Researcher: The target is a bacterial RNA-binding S4 domain-containing protein, possibly just one domain of it: MSTAKPTAKATAAEKIEIRADPIELTQLLKFAGLFESGGEAKHAINNGAVTVNGAVETAARKKILHGDVISCAGQTLVVKSLSK

The starting binder is a nanobody: QVQLVESGGGLVQAGDSLRLACAASGITSSINGMGWFRQAPGKEREYIARISSSGDMSYYADSVKGRYTISRDNAKNTAYLQMNSLKPEDTANYYCAASEGGSGLRKPSGWKYWGQGTQVTVSS

Predicted structure:
Amino acid sequence: MSTAKPTAKATAAEKIEIRADPIELTQLLKFAGLFESGGEAKHAINNGAVTVNGAVETAARKKILHGDVISCAGQTLVVKSLSK
Amino acid sequence: QVQLVESGGGLVQAGDSLRLACAASGITSSINGMGWFRQAPGKEREYIARISSSGDMSYYADSVKGRYTISRDNAKNTAYLQMNSLKPEDTANYYCAASEGGSGLRKPSGWKYWGQGTQVTVSS
């Protein structure tokens, strides 16, 4: 339950600020530095290695919005939109 | 040829603000973002912030906890680091860097291009 709230995770939580909604999932994962290339990020997404808000996401161009929580490779990303 | 030139460093008092600029030239489509590191005497270079090439995304290390803001002006290919509520512990040589992406962006080895650095000294 609370493991989906990034404020309590000490080891992998990153707060990513975005200027405005939306951004694509692939772009976010590249920015976070979790993969060497966009192709690796797309591969990981397509293979079910990435969750968005606790649910496996397989669409590489998934729109990511303010408040979304992404988990991948043991890291949690929390998105905050500066325009919201 | 990617070149990064930092400016805006200097001597300030604790509690002051200071704004660093990093002017980039020769930027190619392979560049994924710009960032700032700092190195205090006797310490390793410390990652502090990064911003995507578009300026759409930013991230901050916990050590600067809302005191620093990174931004960029894409028309000038210039990134800025606004540093508020400065402390003597912020004294360091500040380096601008640019990345082609990939893993390891929290470490210096994940960054391909570097500026020469600008010194920030915060006296109490």

Where does it sit?

Modeller: It covers the target's Glu14 to Ile18 strand, a helical patch around Phe31, and the Gly33 to Glu36 loop. Numbering is sequential along each chain, not by an antibody scheme. Every structure and outcome here is computed rather than measured.

Researcher: Taking the best design so far as the parent, would the S58Y variant be preferred for engaging the target?

Modeller: No, neither is predicted to bind better, so the parent stays. In CDR2, Tyr58 keeps serine's backbone hydrogen bond to target Glu17. It adds packing against target Glu17, Ile18, Arg19 and Leu82 and a hydrogen bond to Arg19, without evident benefit.

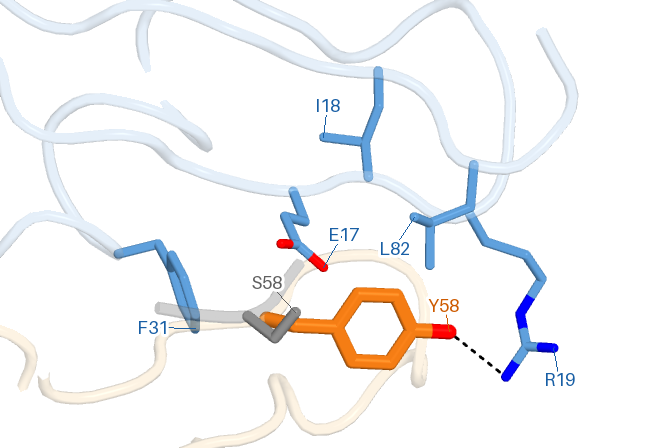
S58Y near target Glu17, Ile18 and Arg19, with the old side chain gray, the new one orange and target residues blue. Only one of the repeated predictions is pictured each time, with dashes for its possible hydrogen bonds; a bond that most other predictions lack is treated as absent in the text.

Researcher: What does Y59L do to binding?

Modeller: It strengthens predicted binding and is carried forward. In CDR2, leucine retains tyrosine's packing against target Glu14, Ile16 and Phe31, trading Lys15 for Ala32. Binder Tyr60 gains a backbone hydrogen bond to target Lys15, although binder Arg50 loses its salt bridge to target Glu14. The smaller side chain may let the strands pair more closely.

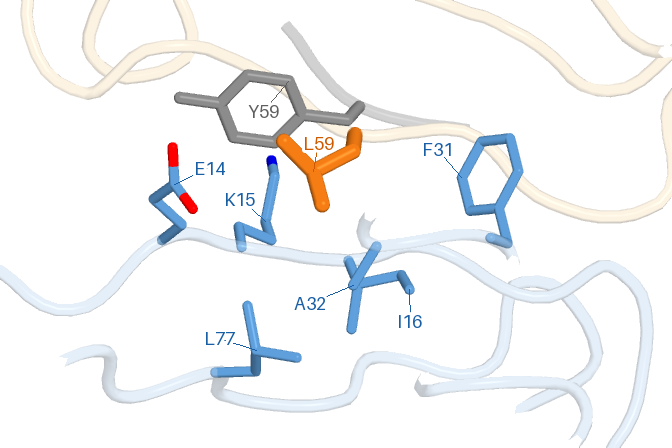
Y59L beside target Glu14, Ile16, Phe31 and Ala32.

Researcher: Is R50T/M57F/G102N an improvement or a regression?

Modeller: A large predicted regression, with no reliable placement on the target. The parent's Arg50 and Met57 both contact target Phe31, while its Gly102 in CDR3 skims the target loop. No single substitution can be blamed.

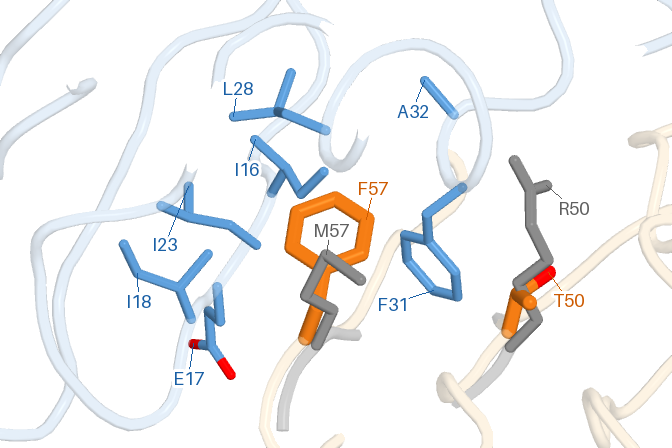
M57F and R50T overlaid on the parent's pose, near target Ile23, Phe31 and Ala32.

Researcher: How would you sort R50A: stronger binder, weaker binder or no change?

Modeller: No predicted change, so arginine stays. In CDR2, Arg50 hydrogen-bonds to the backbone of target Phe31 and Ala32, whereas alanine only grazes Phe31. New packing of binder Leu105 against target Ala32 may compensate.

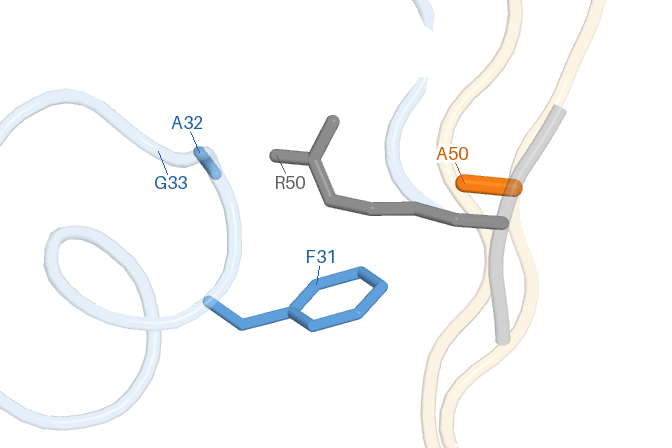
R50A beside target Phe31, Ala32 and Gly33.

Researcher: Is S54R/S58D/G102V harmful or helpful to the complex?

Modeller: Very harmful, by prediction. The parent's Ser54 and Ser58 hydrogen-bond to target Arg19 and Glu17 respectively, and the variant has no dependable pose. Putting like charges beside both could cause repulsion, but neither substitution is isolated.

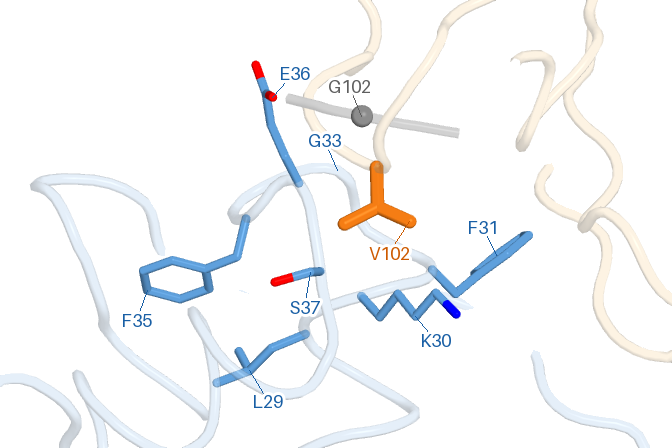
G102V near target Gly33, Phe35 and Glu36.

Researcher: If S52V were made, would it lose grip?

Modeller: Yes, its grip is expected to loosen. Valine packs against target Phe31 as serine does, but binder Arg50 and Ser54 lose hydrogen bonds to target Phe31 and Arg19 respectively, despite gains around target Glu14. The branched side chain may shift CDR2.

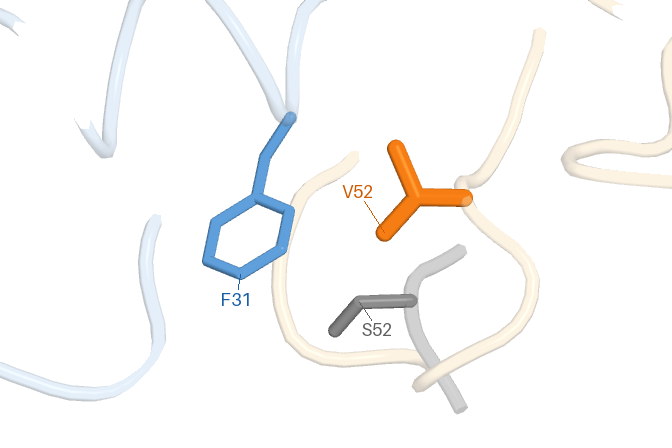
S52V beside target Phe31.

Researcher: Would M57I/S58T/R106K be preferred over the parent?

Modeller: Yes, it is predicted to bind better and becomes the parent. Binder Met57 touches target Ile23 and Phe31, while Ile57 also reaches Ile16 and Leu28. Binder Thr58 preserves the hydrogen bonds to target Glu17. In CDR3, Lys106 keeps the salt bridge to target Glu14 but drops a hydrogen bond to Ala32. Fuller hydrophobic packing may explain the gain, though the credit belongs to the set.

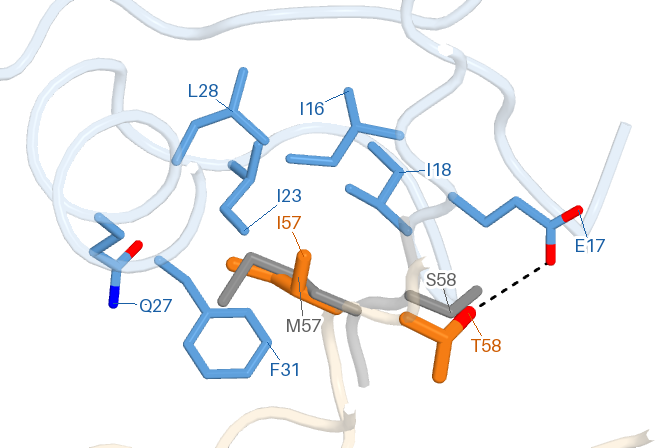
M57I and S58T among target Ile16, Glu17, Ile23, Leu28 and Phe31.

Researcher: What does N32L do to binding?

Modeller: It sharply weakens predicted binding. The binder's Asn32, in CDR1, rests against target Phe31, and with leucine no convincing pose emerges. That contact alone does not explain the loss.

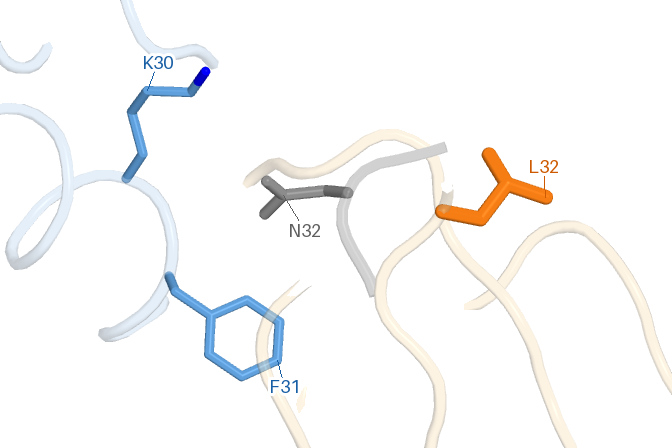
N32L overlaid on the parent's pose, near target Lys30 and Phe31.

Researcher: Is I51S an improvement or a regression?

Modeller: A large computed regression, leaving the placement uncertain. Binder Ile51 hardly meets target Phe31, so its role may be to support CDR2 from within, which a small polar serine would do poorly.

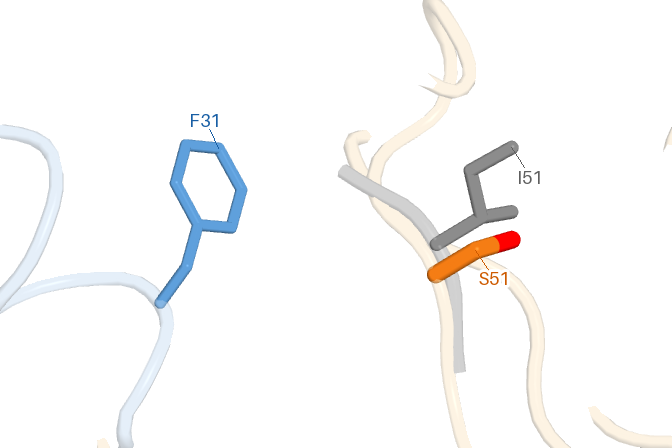
I51S near target Phe31.

Researcher: Where does I51Y/G102T/S103W fall: stronger, weaker or unchanged?

Modeller: Much weaker in the prediction, with no trustworthy pose. The parent's Ser103 in CDR3 hydrogen-bonds to target Phe35 and Glu36, while its Ile51 and Gly102 make little contact. All three grow bulkier, and their effects cannot be separated.

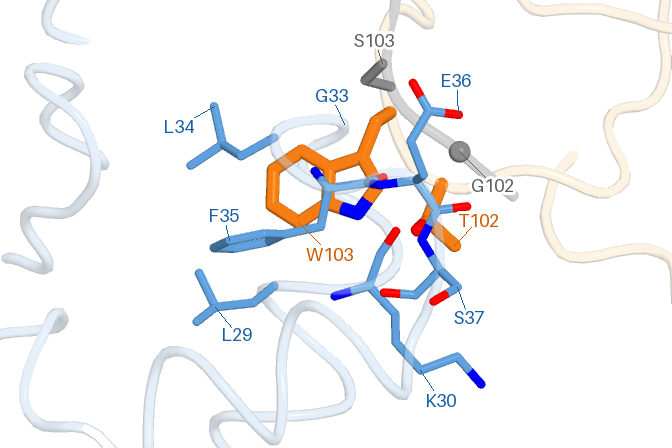
S103W and G102T overlaid on the parent's pose, near target Phe35 and Glu36.

Researcher: Is R50L harmful or helpful?

Modeller: It is predicted to be very harmful, with no settled pose. Leucine cannot reproduce arginine's hydrogen bonds to the backbone of target Phe31 and Ala32. Neither can alanine, which an earlier parent tolerates, so leucine's shape or the changed background may matter.

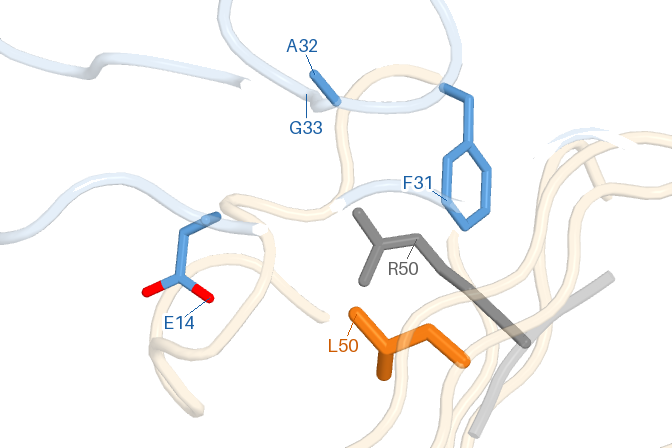
R50L near target Glu14, Phe31 and Ala32.

Researcher: Would I51L lose grip on the target?

Modeller: Yes, its modelled grip loosens greatly, and its placement is unreliable. Isoleucine's marginal contact with target Phe31 cannot explain that. Since serine also fares badly, CDR2 may depend on isoleucine's particular shape.

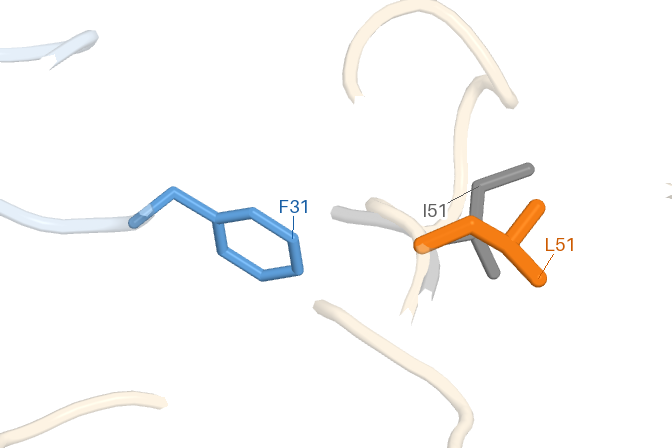
I51L near target Phe31.

Researcher: Would R50Y be preferred for engaging the target?

Modeller: No, the parent is predicted to bind far better. The variant cannot be placed with confidence. A rigid ring may not fit where flexible arginine reaches the backbone of target Phe31 and Ala32.

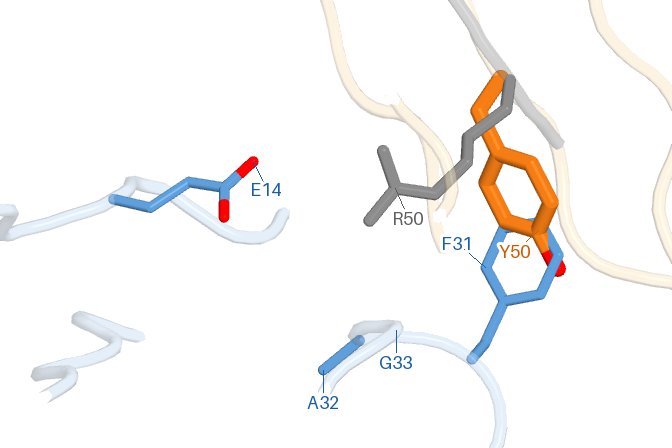
R50Y overlaid on the parent's pose, near target Glu14, Phe31 and Ala32.

Researcher: What does S103R do to binding?

Modeller: It strengthens predicted binding and is carried forward. Serine's hydrogen bonds to target Phe35 and Glu36 give way to packing on both, a hydrogen bond to the target's Leu34 backbone, and salt bridges with its Glu36 and Glu40. A long, positive side chain appears to suit this acidic patch.

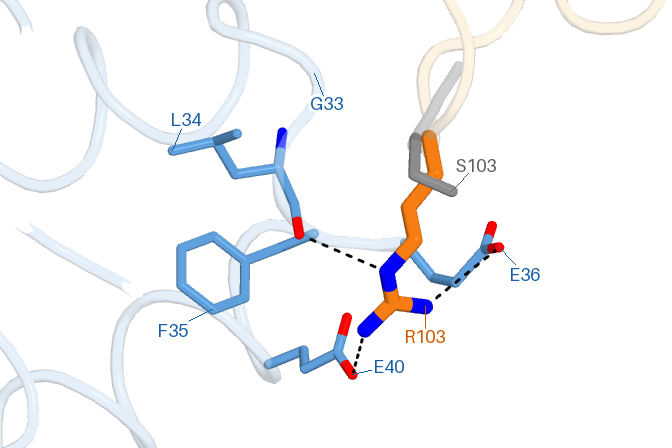
S103R beside target Leu34, Phe35, Glu36 and Glu40.

Researcher: Is S52Q/S54T/T58K an improvement or a regression?

Modeller: A large predicted regression. Binder Gln52 still meets target Phe31, and binder Thr54 gains a backbone hydrogen bond to target Arg19. Binder Lys58 keeps the backbone pairing with target Glu17 but loses threonine's additional hydrogen bond. These modest changes do not explain so large a drop.

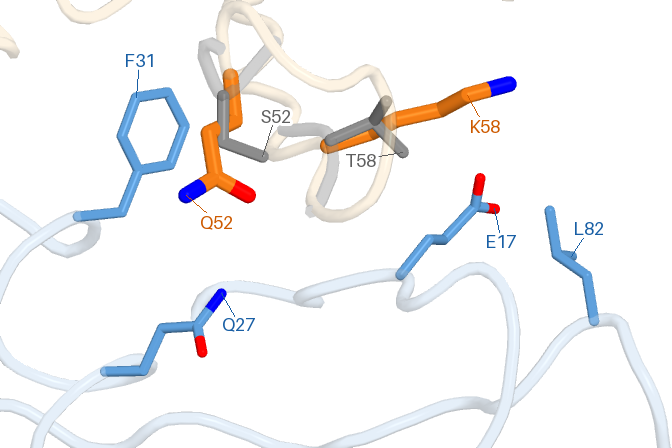
T58K and S52Q near target Glu17 and Phe31.

Researcher: Does R103L count as stronger, weaker or unchanged?

Modeller: Far weaker, as computed, with no credible pose. Leucine cannot form arginine's salt bridges to target Glu36 and Glu40, or serine's earlier side-chain hydrogen bond, suggesting that this patch needs a polar partner.

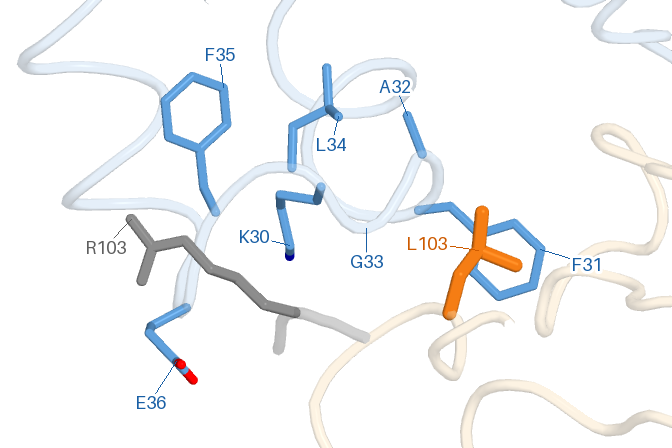
R103L overlaid on the parent's pose, near target Leu34, Phe35 and Glu36.

Researcher: Is R50D/S52Y/K106H harmful or helpful?

Modeller: Very harmful in the prediction, which leaves the pose unresolved. The parent's Arg50 and Ser52 lie against target Phe31, and its Lys106 pairs with target Glu14. Lost positive charge and added bulk are both plausible causes.

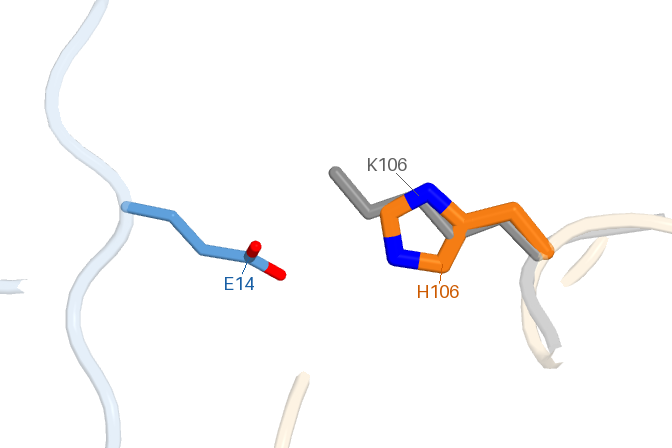
K106H overlaid on the parent's pose, near target Glu14.

Researcher: If I57W/T58H/G102H were made, would it lose grip?

Modeller: Yes, its grip is expected to loosen greatly. Binder Trp57 additionally reaches target Ile18 and Gln27, binder His58 adds packing on target Glu17, and binder His102 engages target Lys30 and Glu36. However, binder Arg103 loses its hydrogen bond to target Leu34, packing on Phe35 and salt bridge to Glu36. The new contacts may displace more valuable ones.

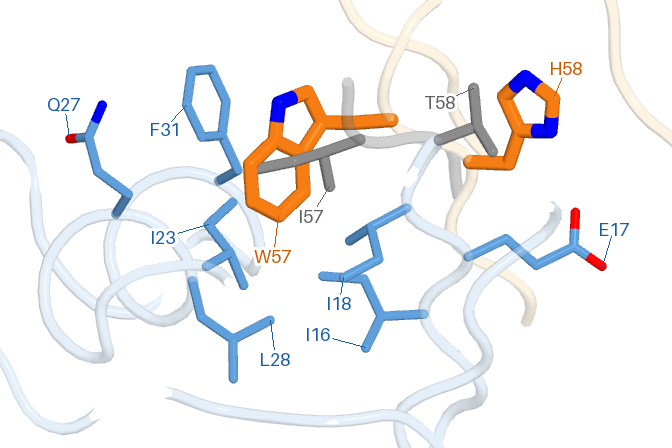
I57W and T58H among target Glu17, Ile18, Gln27 and Phe31.

Researcher: Would R50Y be preferred now that the parent carries Arg103?

Modeller: No, the parent is again predicted to bind far better. Replacing the arginine that bonds to target Phe31 and Ala32 still leaves no reliable pose, consistent with a poorly fitting ring.

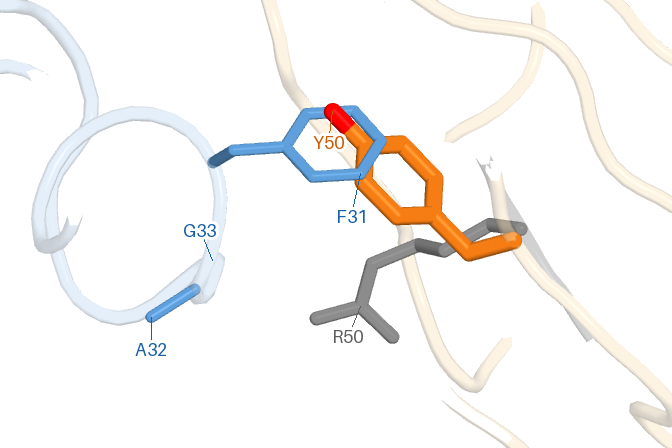
R50Y overlaid on the parent's pose, near target Phe31, Ala32 and Gly33.

Researcher: Which design is best overall?

Modeller: The one carrying M57I/S58T/Y59L/S103R/R106K, which has a confidently modelled interface and is predicted to bind far better than the start: QVQLVESGGGLVQAGDSLRLACAASGITSSINGMGWFRQAPGKEREYIARISSSGDITLYADSVKGRYTISRDNAKNTAYLQMNSLKPEDTANYYCAASEGGRGLKKPSGWKYWGQGTQVTVSS

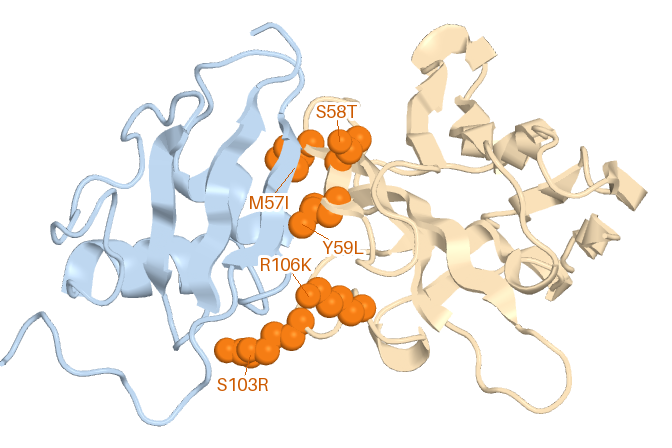
The final complex, with the target pale blue, the binder pale orange and side chains that differ from the start as orange spheres.

Researcher: What does this target want from a binder?

Modeller: The predictions favor aliphatic side chains at binder positions 57 and 59, covering the hydrophobic patch around target Ile16 and Phe31. Alongside them, binder Asp56 and Thr58 pair backbone to backbone with target Arg19 and Glu17. Positive CDR3 residues suit the acidic flanks, with Arg103 meeting target Glu36 and Glu40, and binder Lys106 meeting target Glu14.

Elsewhere in the binder, they favor keeping Asn32, Ile51 and a small Ser52. Position 50 takes arginine, or alanine in an earlier parent, but disfavors leucine and tyrosine. They also argue against leucine at 103, and against bulky combinations that gain contacts while costing Arg103 its own.